A lone tyrosine, the only aromatic residue at the site, marks a largely helical patch on the target, an HTH hxlR-type domain-containing protein from Bacteroidota. The binder is a nanobody, numbered sequentially along its chain rather than by an antibody scheme. All structures and binding changes here are computed, and none is confirmed by experiment.

Target sequence: MENQDLKSEKKFKEYFNLANSSRNFSCPVRDVVAHVSDKWSLLVVYALAGDGTLRFNELKSKIGDVSQRMLTVTVRKLEQDGLVKRTIYPEVPPRVEYQLTSLGMELLNKLVPLIDWAQENSNLIISSRKKAAK

Starting nanobody: QVQLVESGGGLVQPGRSLRLSCAASGYTIRYLAMAWYRQAPGKQRELVASITSSGSTNYADSVKGRFTISRDNGKNTVYLQMNSLKPEDTAVYYCNVRNTDYWGQGTQVTVSS

This is the structural model for those sequences.
């Protein structure tokens, strides 16, 4: 079985070499990463994965400190990127629900190691931050 | 590749119990909402129970108090404990990553008097 660290190092070197020889190496990769890596996008993906389907106000409540405007922008962006699906049911008033797409689920699966790392190290990181703020 | 495999179905008499298992591979269920659905002959597939990543559960009215959904993230497995089984519980039971097209092949449960 190939060593995962060695495979990742080779892939990183390939990206770096392409950037050195091409003006546009990082544009599409950087754009995609930037779109999905902000605080609100990650929290939306996490909440929808964990609950399955949520209405807008349920999603807002699960995230907590997001404004209605920011959540609206965030879910619209994720829908445009094909990561979130919005479904409108023809009721009066209309019921709108959000869920991950297959691509959004794949993104979550790639985030699992990062989430696990954050959970394992949260006390250390938060403690360090509090010391620096004093 | 995502794969869900159900097991634990069978033929039982009314009033008895069965425990269904759904083993996932290809990804972890730790952060995912999971569900059990069932489909009886000639009927639409219906939600039986769901469980969020944090462990919150929801049940169809027809199974409340008799069925219990649970998860063991360490074994990457979801369970459905089915007590006090009735003939109307006869169906193929499917495991699902909630609100996705990721389904298992199903396991048959038959409750016959």
């Amino acid at each position: 079985m190939e060593n995962q660290d060695l495979k990742s190092e080779k892939k990183f070197k390939e990206y770096f070499n392409l950037a050195n020889s091409s003006r546009n190496f990082s544009c599409p990769v950087r754009d995609v990463v930037a779109h999905v890596s902000d605080k609100w996008s990650l929290l939306v993906v996490y909440a929808l994965a964990g609950d399955g389907t949520l209405r807008f106000n349920e999603l807002k409540s699960k995230i907590g400190d997001v404004s209605q405007r920011m959540l609206t922008v965030t879910v619209r962006k994720l829908e445009q990127d094909g990561l979130v699906k919005r479904t409108i049911y023809p009721e009066v008033p209309p019921r709108v629900e959000y869920q991950l797409t297959s691509l959004g689920m794949e993104l979550l699966n790639k985030l699992v190691p990062l989430i696990d790392w954050a959970q394992e190290n949260s006390n250390l990181i938060i403690s360090s931050r509090k010391k620096a703020a004093k | 590749q995502v794969q869900l495999v159900e097991s634990g179905g069978g033929l039982v008499q009314p009033g008895r119990s069965l425990r269904l298992s759904c083993a996932a591979s290809g990804y972890t269920i730790r952060y995912l909402a999971m569900a059990w659905y069932r489909q009886a002959p000639g009927k639409q597939r219906e939600l039986v129970a769901s469980i969020t990543s944090s462990g919150s559960t929801n049940y169809a009215d027809s199974v409340k108090g008799r069925f219990t959904i649970s998860r063991d993230n360490g074994k990457n497995t979801v369970y459905l404990q089915m007590n006090s089984l009735k003939p109307e519980d006869t169906a193929v039971y499917y495991c699902n990553v909630r609100n996705t097209d990721y389904w298992g092949q199903g396991t048959q449960v038959t409750v016959s008097s």

In CDR1, binder Tyr31 lies against target Tyr46, Val112, Ile115 and Gln119 and hydrogen-bonds to Asp116 and Gln119. Each design is made from and compared with the template, the best nanobody so far.

## Arg30Leu/Tyr31Phe

Arg30Leu/Tyr31Phe ranks far worse than the starting nanobody. Leucine cannot form the salt bridge that binder Arg30 makes with target Asp116, and phenylalanine lacks the hydroxyl of Tyr31. The complex cannot be modelled reliably, so the loss of polar partners for Asp116 is only a possible explanation.

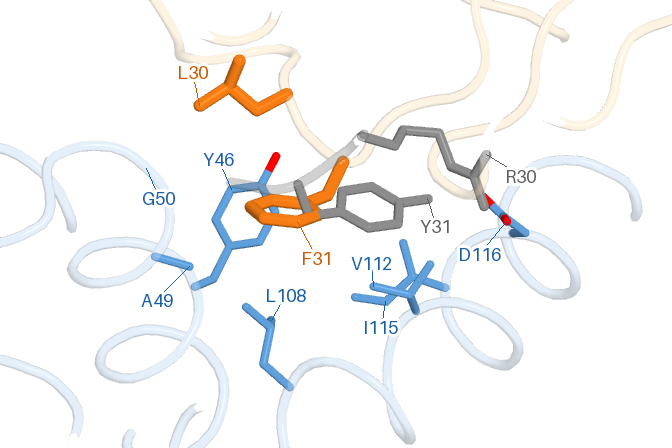
Arg30Leu/Tyr31Phe, with old side chains in gray, new ones in orange, and target residues including Tyr46, Val112 and Asp116 in blue. Dashes in these pictures mark polar contacts in a single prediction; the description keeps to bonds found in a majority of the models.

## Tyr31Lys/Val97Phe

Tyr31Lys/Val97Phe is a poorer predicted binder. Lys31 keeps a backbone hydrogen bond to target Gly50 but loses the tyrosine's side-chain contacts. In CDR3, Phe97 rests on target Met105, which valine only grazes, while binder Asn99 loses its bond to target Thr53. The losses probably outweigh the added packing.

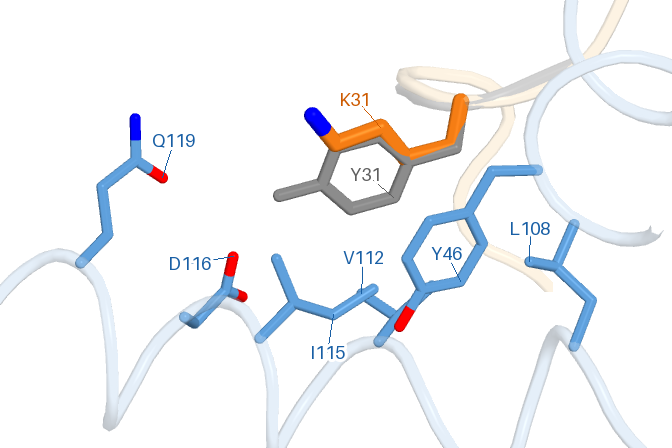
Tyr31Lys beside target Tyr46, Val112, Ile115 and Asp116.

## Thr28Ile/Tyr31Ser

With Thr28Ile/Tyr31Ser, the design is far inferior by the score. In the template, both CDR1 residues touch target Val112; the mutant has no dependable placement. Serine is probably too small to replace the ring, though the mutations are not separated here.

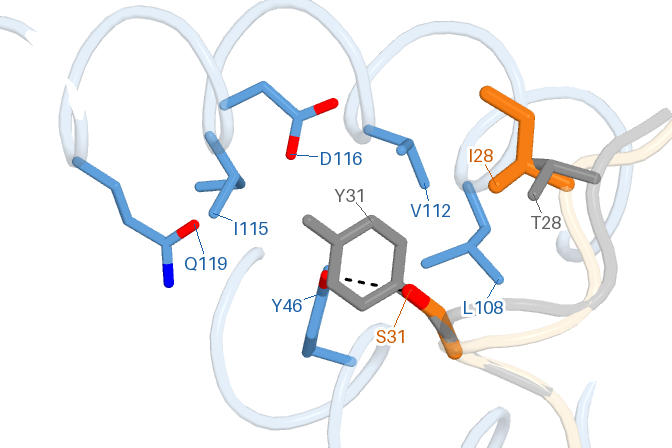
Thr28Ile/Tyr31Ser near target Tyr46, Val112 and Ile115.

## Leu32Ile/Asn99Ala

Leu32Ile/Asn99Ala is a better predicted binder and becomes the template. Ile32 in CDR1 meets target Met105 and Leu108, as leucine does. Ala99 in CDR3 still touches target Gln99 but gives up hydrogen bonds to it and to Thr53. The contacts do not explain the gain, and neither mutation can be credited alone.

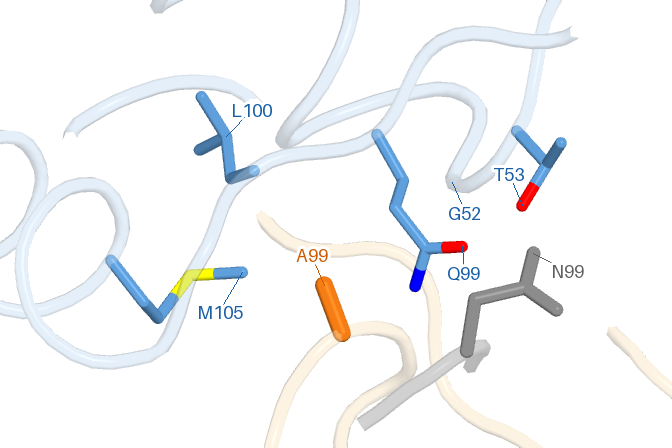
Asn99Ala with target Thr53, Gln99 and Leu100.

## Thr28Ile

Thr28Ile ranks about the same as the template and is not kept. Like threonine, isoleucine sits against target Val112. Its backbone gains a hydrogen bond to target Asn109, while in CDR3 contact with target Ser102 replaces that with Gln99, to no net benefit.

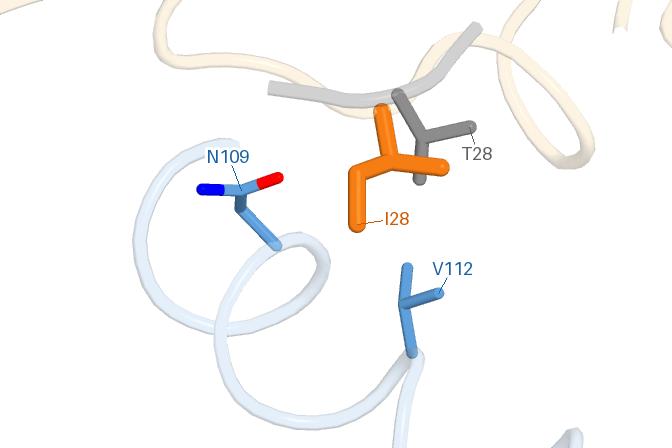
Thr28Ile next to target Asn109 and Val112.

## Ala33Thr/Asp101Asn

Ala33Thr/Asp101Asn yields a much poorer predicted binder. In the template, Ala33 of CDR1 pairs its backbone with that of target Ala49 and lies against Asp51, whereas Asp101 of CDR3 only brushes target Ser102. Threonine may crowd this close approach, but the new complex is too uncertain to tell.

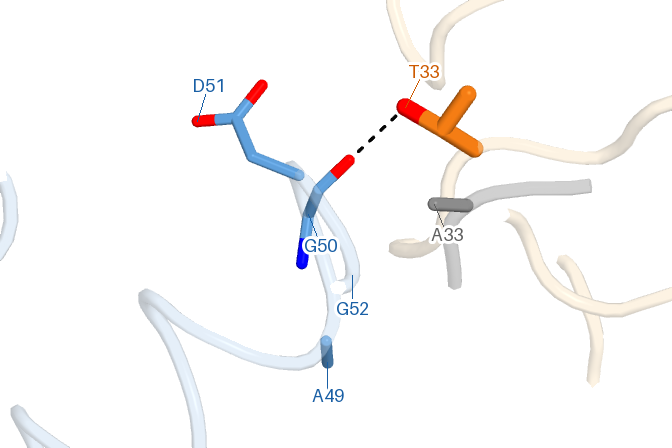
Ala33Thr beside target Ala49, Gly50, Asp51 and Gly52.

## Thr100Gly

Thr100Gly is superior by the score and joins the template. This CDR3 position trades packing against target Met105 for a main-chain hydrogen bond with target Leu100. Binder Tyr102 now covers Met105, and binder Arg98 gains a backbone bond to target Gln99, which Ala99 leaves. Glycine's flexibility probably lets the loop settle along the target's strand.

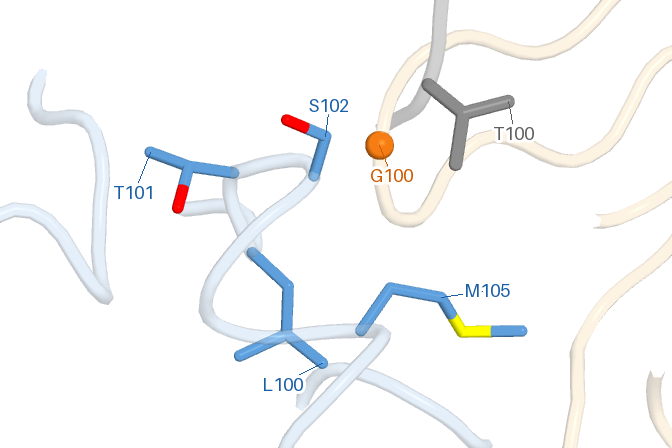
Thr100Gly with target Leu100, Thr101, Ser102 and Met105.

## Tyr31Asp

The Tyr31Asp design ranks far worse. Aspartate keeps the backbone bond to target Gly50 and hydrogen-bonds to Tyr46, but loses Val112, Ile115, Asp116 and Gln119. A short, negative side chain seems ill suited to a hydrophobic patch bordered by another aspartate.

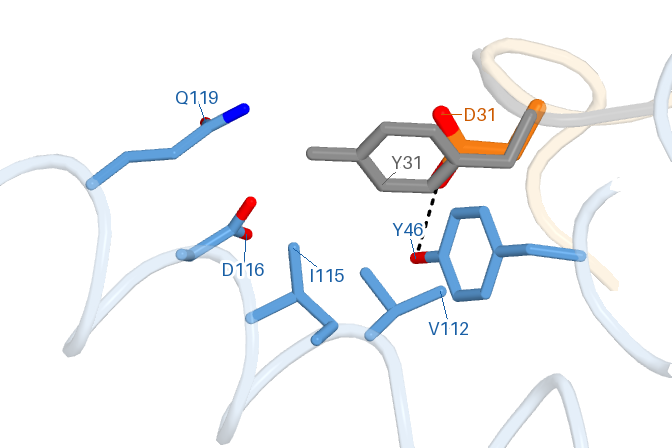
Tyr31Asp among target Tyr46, Val112, Ile115 and Asp116.

## Gly100Phe

Gly100Phe is inferior by the score. The backbone bonds from CDR3 to target Leu100 and Gln99 disappear, and the ring only skims target Gln99 and Ser102. Although binder Val97 now reaches target Met105, the bulk appears to hold the loop off the strand.

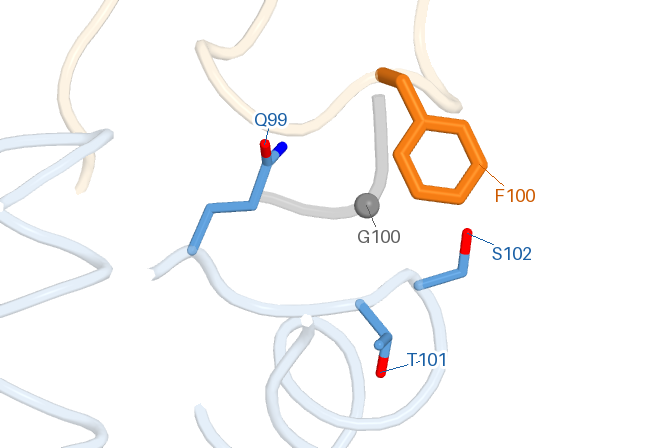
Gly100Phe near target Gln99, Thr101 and Ser102, with the old binder laid onto the new pose.

## Ile32Ser

Ile32Ser leaves the ranking essentially unchanged, and the template stays. Serine gives up close packing with target Met105 and Leu108, and CDR3 loses its backbone bonds to the strand. New backbone hydrogen bonds from binder Gly26 and Thr28 to target Asn109 may compensate, along with binder Val97 meeting Met105.

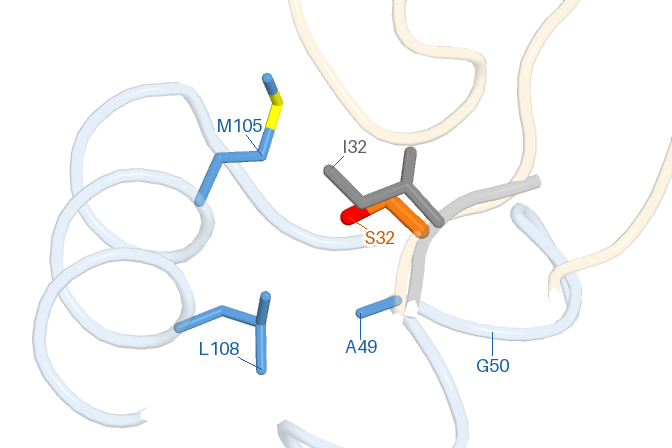
Ile32Ser with target Ala49, Gly50, Met105 and Leu108.

## Thr28Leu/Tyr31Trp

Thr28Leu/Tyr31Trp makes a poorer predicted binder. Tryptophan retains packing with target Tyr46, Val112 and Ile115 but not the hydrogen bonds to Asp116 and Gln119. Leu28 scarcely reaches Val112, where threonine sits snugly. Either loss could contribute.

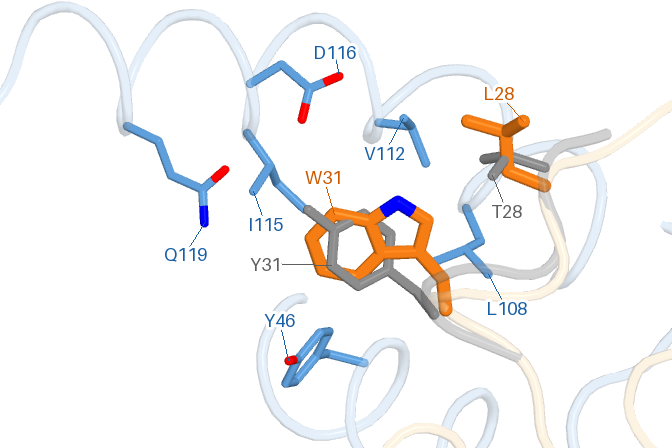
Thr28Leu/Tyr31Trp near target Tyr46, Val112, Asp116 and Gln119.

## Thr52Tyr

Thr52Tyr, in CDR2, ranks worse. Both side chains lean on target Asp51, and binder Gly26 even gains a backbone bond to target Asn109. The contacts leave this decline unexplained.

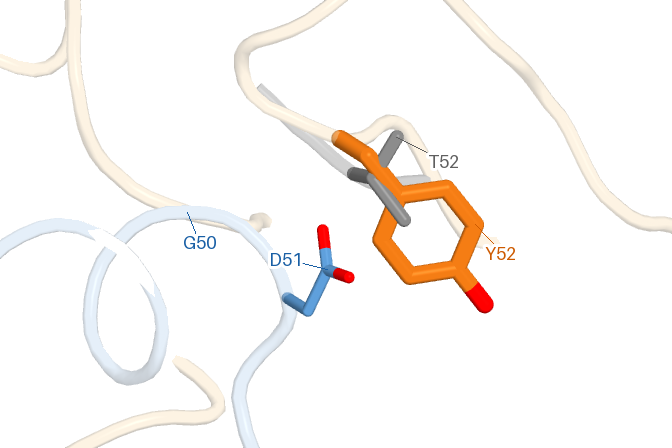
Thr52Tyr beside target Gly50 and Asp51.

## Ala33Thr/Thr52Arg

By the score, Ala33Thr/Thr52Arg is far inferior. Thr33 adds hydrogen bonds to the backbone of target Gly50, Asp51 and Gly52, and Arg52 forms a salt bridge with Asp51. However, binder Ser53 and Arg98 lose their packing against Gly50 and Gly52, respectively. Larger side chains may disturb the fit around this target loop more than new polar bonds can repay.

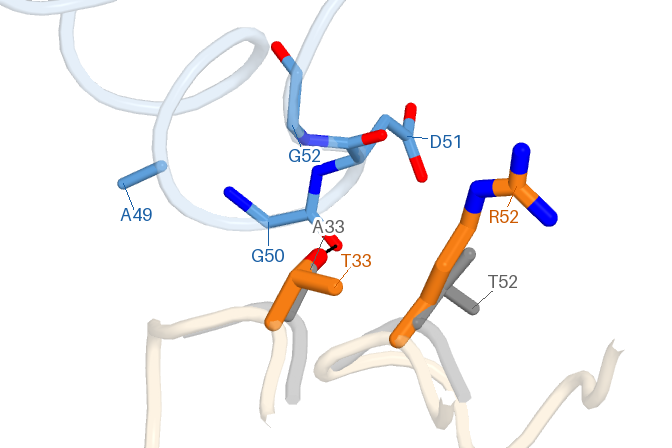
Ala33Thr/Thr52Arg with target Ala49, Gly50, Asp51 and Gly52.

## Tyr31Phe

Tyr31Phe ranks roughly level with the template and is not adopted. The ring stays against target Val112 and Ile115, while Tyr46 packing and the bonds to Asp116 and Gln119 are lost. The ring thus seems to matter more than its hydroxyl. This casts suspicion on Arg30Leu in the first design, although that template differs.

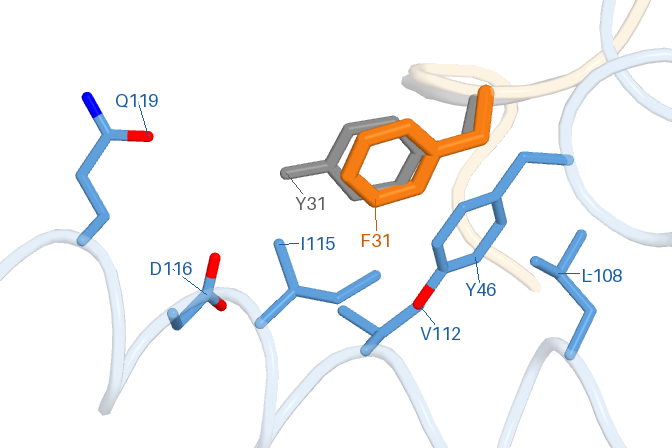
Tyr31Phe among target Tyr46, Val112, Ile115 and Gln119.

## Thr28Ile/Tyr31Phe

Together, Thr28Ile/Tyr31Phe give a poorer predicted binder. Phe31 makes the same contacts as it does alone, but Ile28 has only glancing contact with target Asn109 and Val112. Each mutation is neutral singly, Thr28Ile on an earlier template, so CDR1 may absorb one change more easily than both.

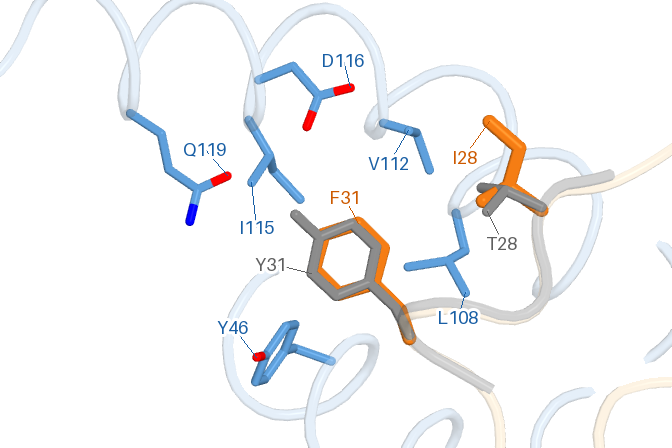
Thr28Ile/Tyr31Phe near target Val112, Ile115 and Asp116.

## Tyr27Ile/Ile32Arg

Tyr27Ile/Ile32Arg ranks far worse. Tyr27 in CDR1 spreads over target Met105, Glu106 and Asn109, whereas isoleucine hardly reaches Asn109. Arg32 keeps the packing with target Met105 and Leu108 and bonds to Asn109, but CDR3 loses its backbone bonds to the strand. The missing ring, a charge among hydrophobic residues, or both may be responsible.

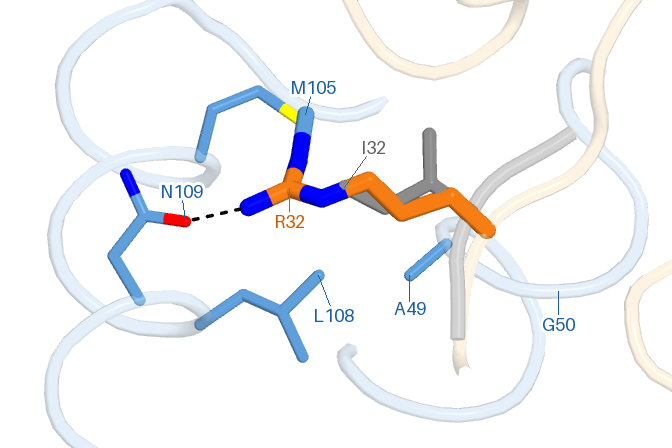
Ile32Arg with target Met105, Leu108 and Asn109.

## Gly26Gln/Arg98Ser

Gly26Gln/Arg98Ser is a better predicted binder, and both mutations are kept. Position 26 in CDR1 remains at the fringe of target Asn109. Ser98 in CDR3 preserves the backbone bond to target Gln99 and drops arginine's contact with Gly52. These contacts reveal neither the reason for the gain nor which mutation supplies it.

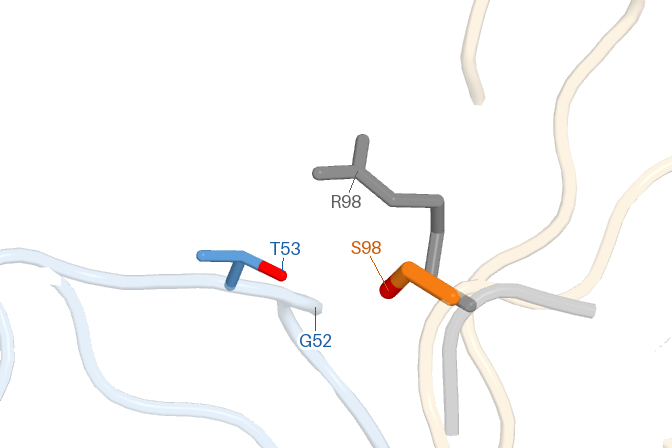
Arg98Ser beside target Gly52 and Thr53.

## The resulting nanobody

The best design overall carries Gly26Gln/Leu32Ile/Arg98Ser/Asn99Ala/Thr100Gly. It ranks far better than the start, and its interface is predicted with confidence.

Final sequence: QVQLVESGGGLVQPGRSLRLSCAASQYTIRYIAMAWYRQAPGKQRELVASITSSGSTNYADSVKGRFTISRDNGKNTVYLQMNSLKPEDTAVYYCNVSAGDYWGQGTQVTVSS

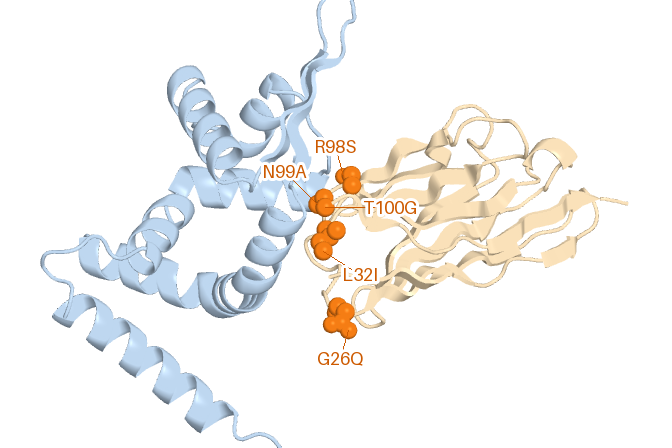
The whole final complex, with the target pale blue, the binder pale orange and side chains that differ from the start as orange spheres.

## What the target wants

The predictions favor an aromatic ring at binder position 31, against target Val112 and Ile115. Tyrosine or phenylalanine serves, whereas designs with a small or charged residue there fall behind, as does the one with tryptophan. They also favor keeping binder Tyr27 over target Met105 and Asn109, Thr28 on Val112, and Arg30 paired with Asp116, though that evidence comes from combined mutations. Binder Ile32 covers target Met105 and Leu108, but serine is tolerated.

Elsewhere, the predictions favor small side chains that let backbones meet. Binder Ala33 and Ser53 pair with target Ala49 and Gly50, while Ser98, Ala99 and Gly100 in CDR3 run along target Gln99 and Leu100, with glycine the only gain isolated. They disfavor bulk at binder positions 52 and 100, and probably at 33. Added hydrogen bonds or a salt bridge do not by themselves make a better predicted binder.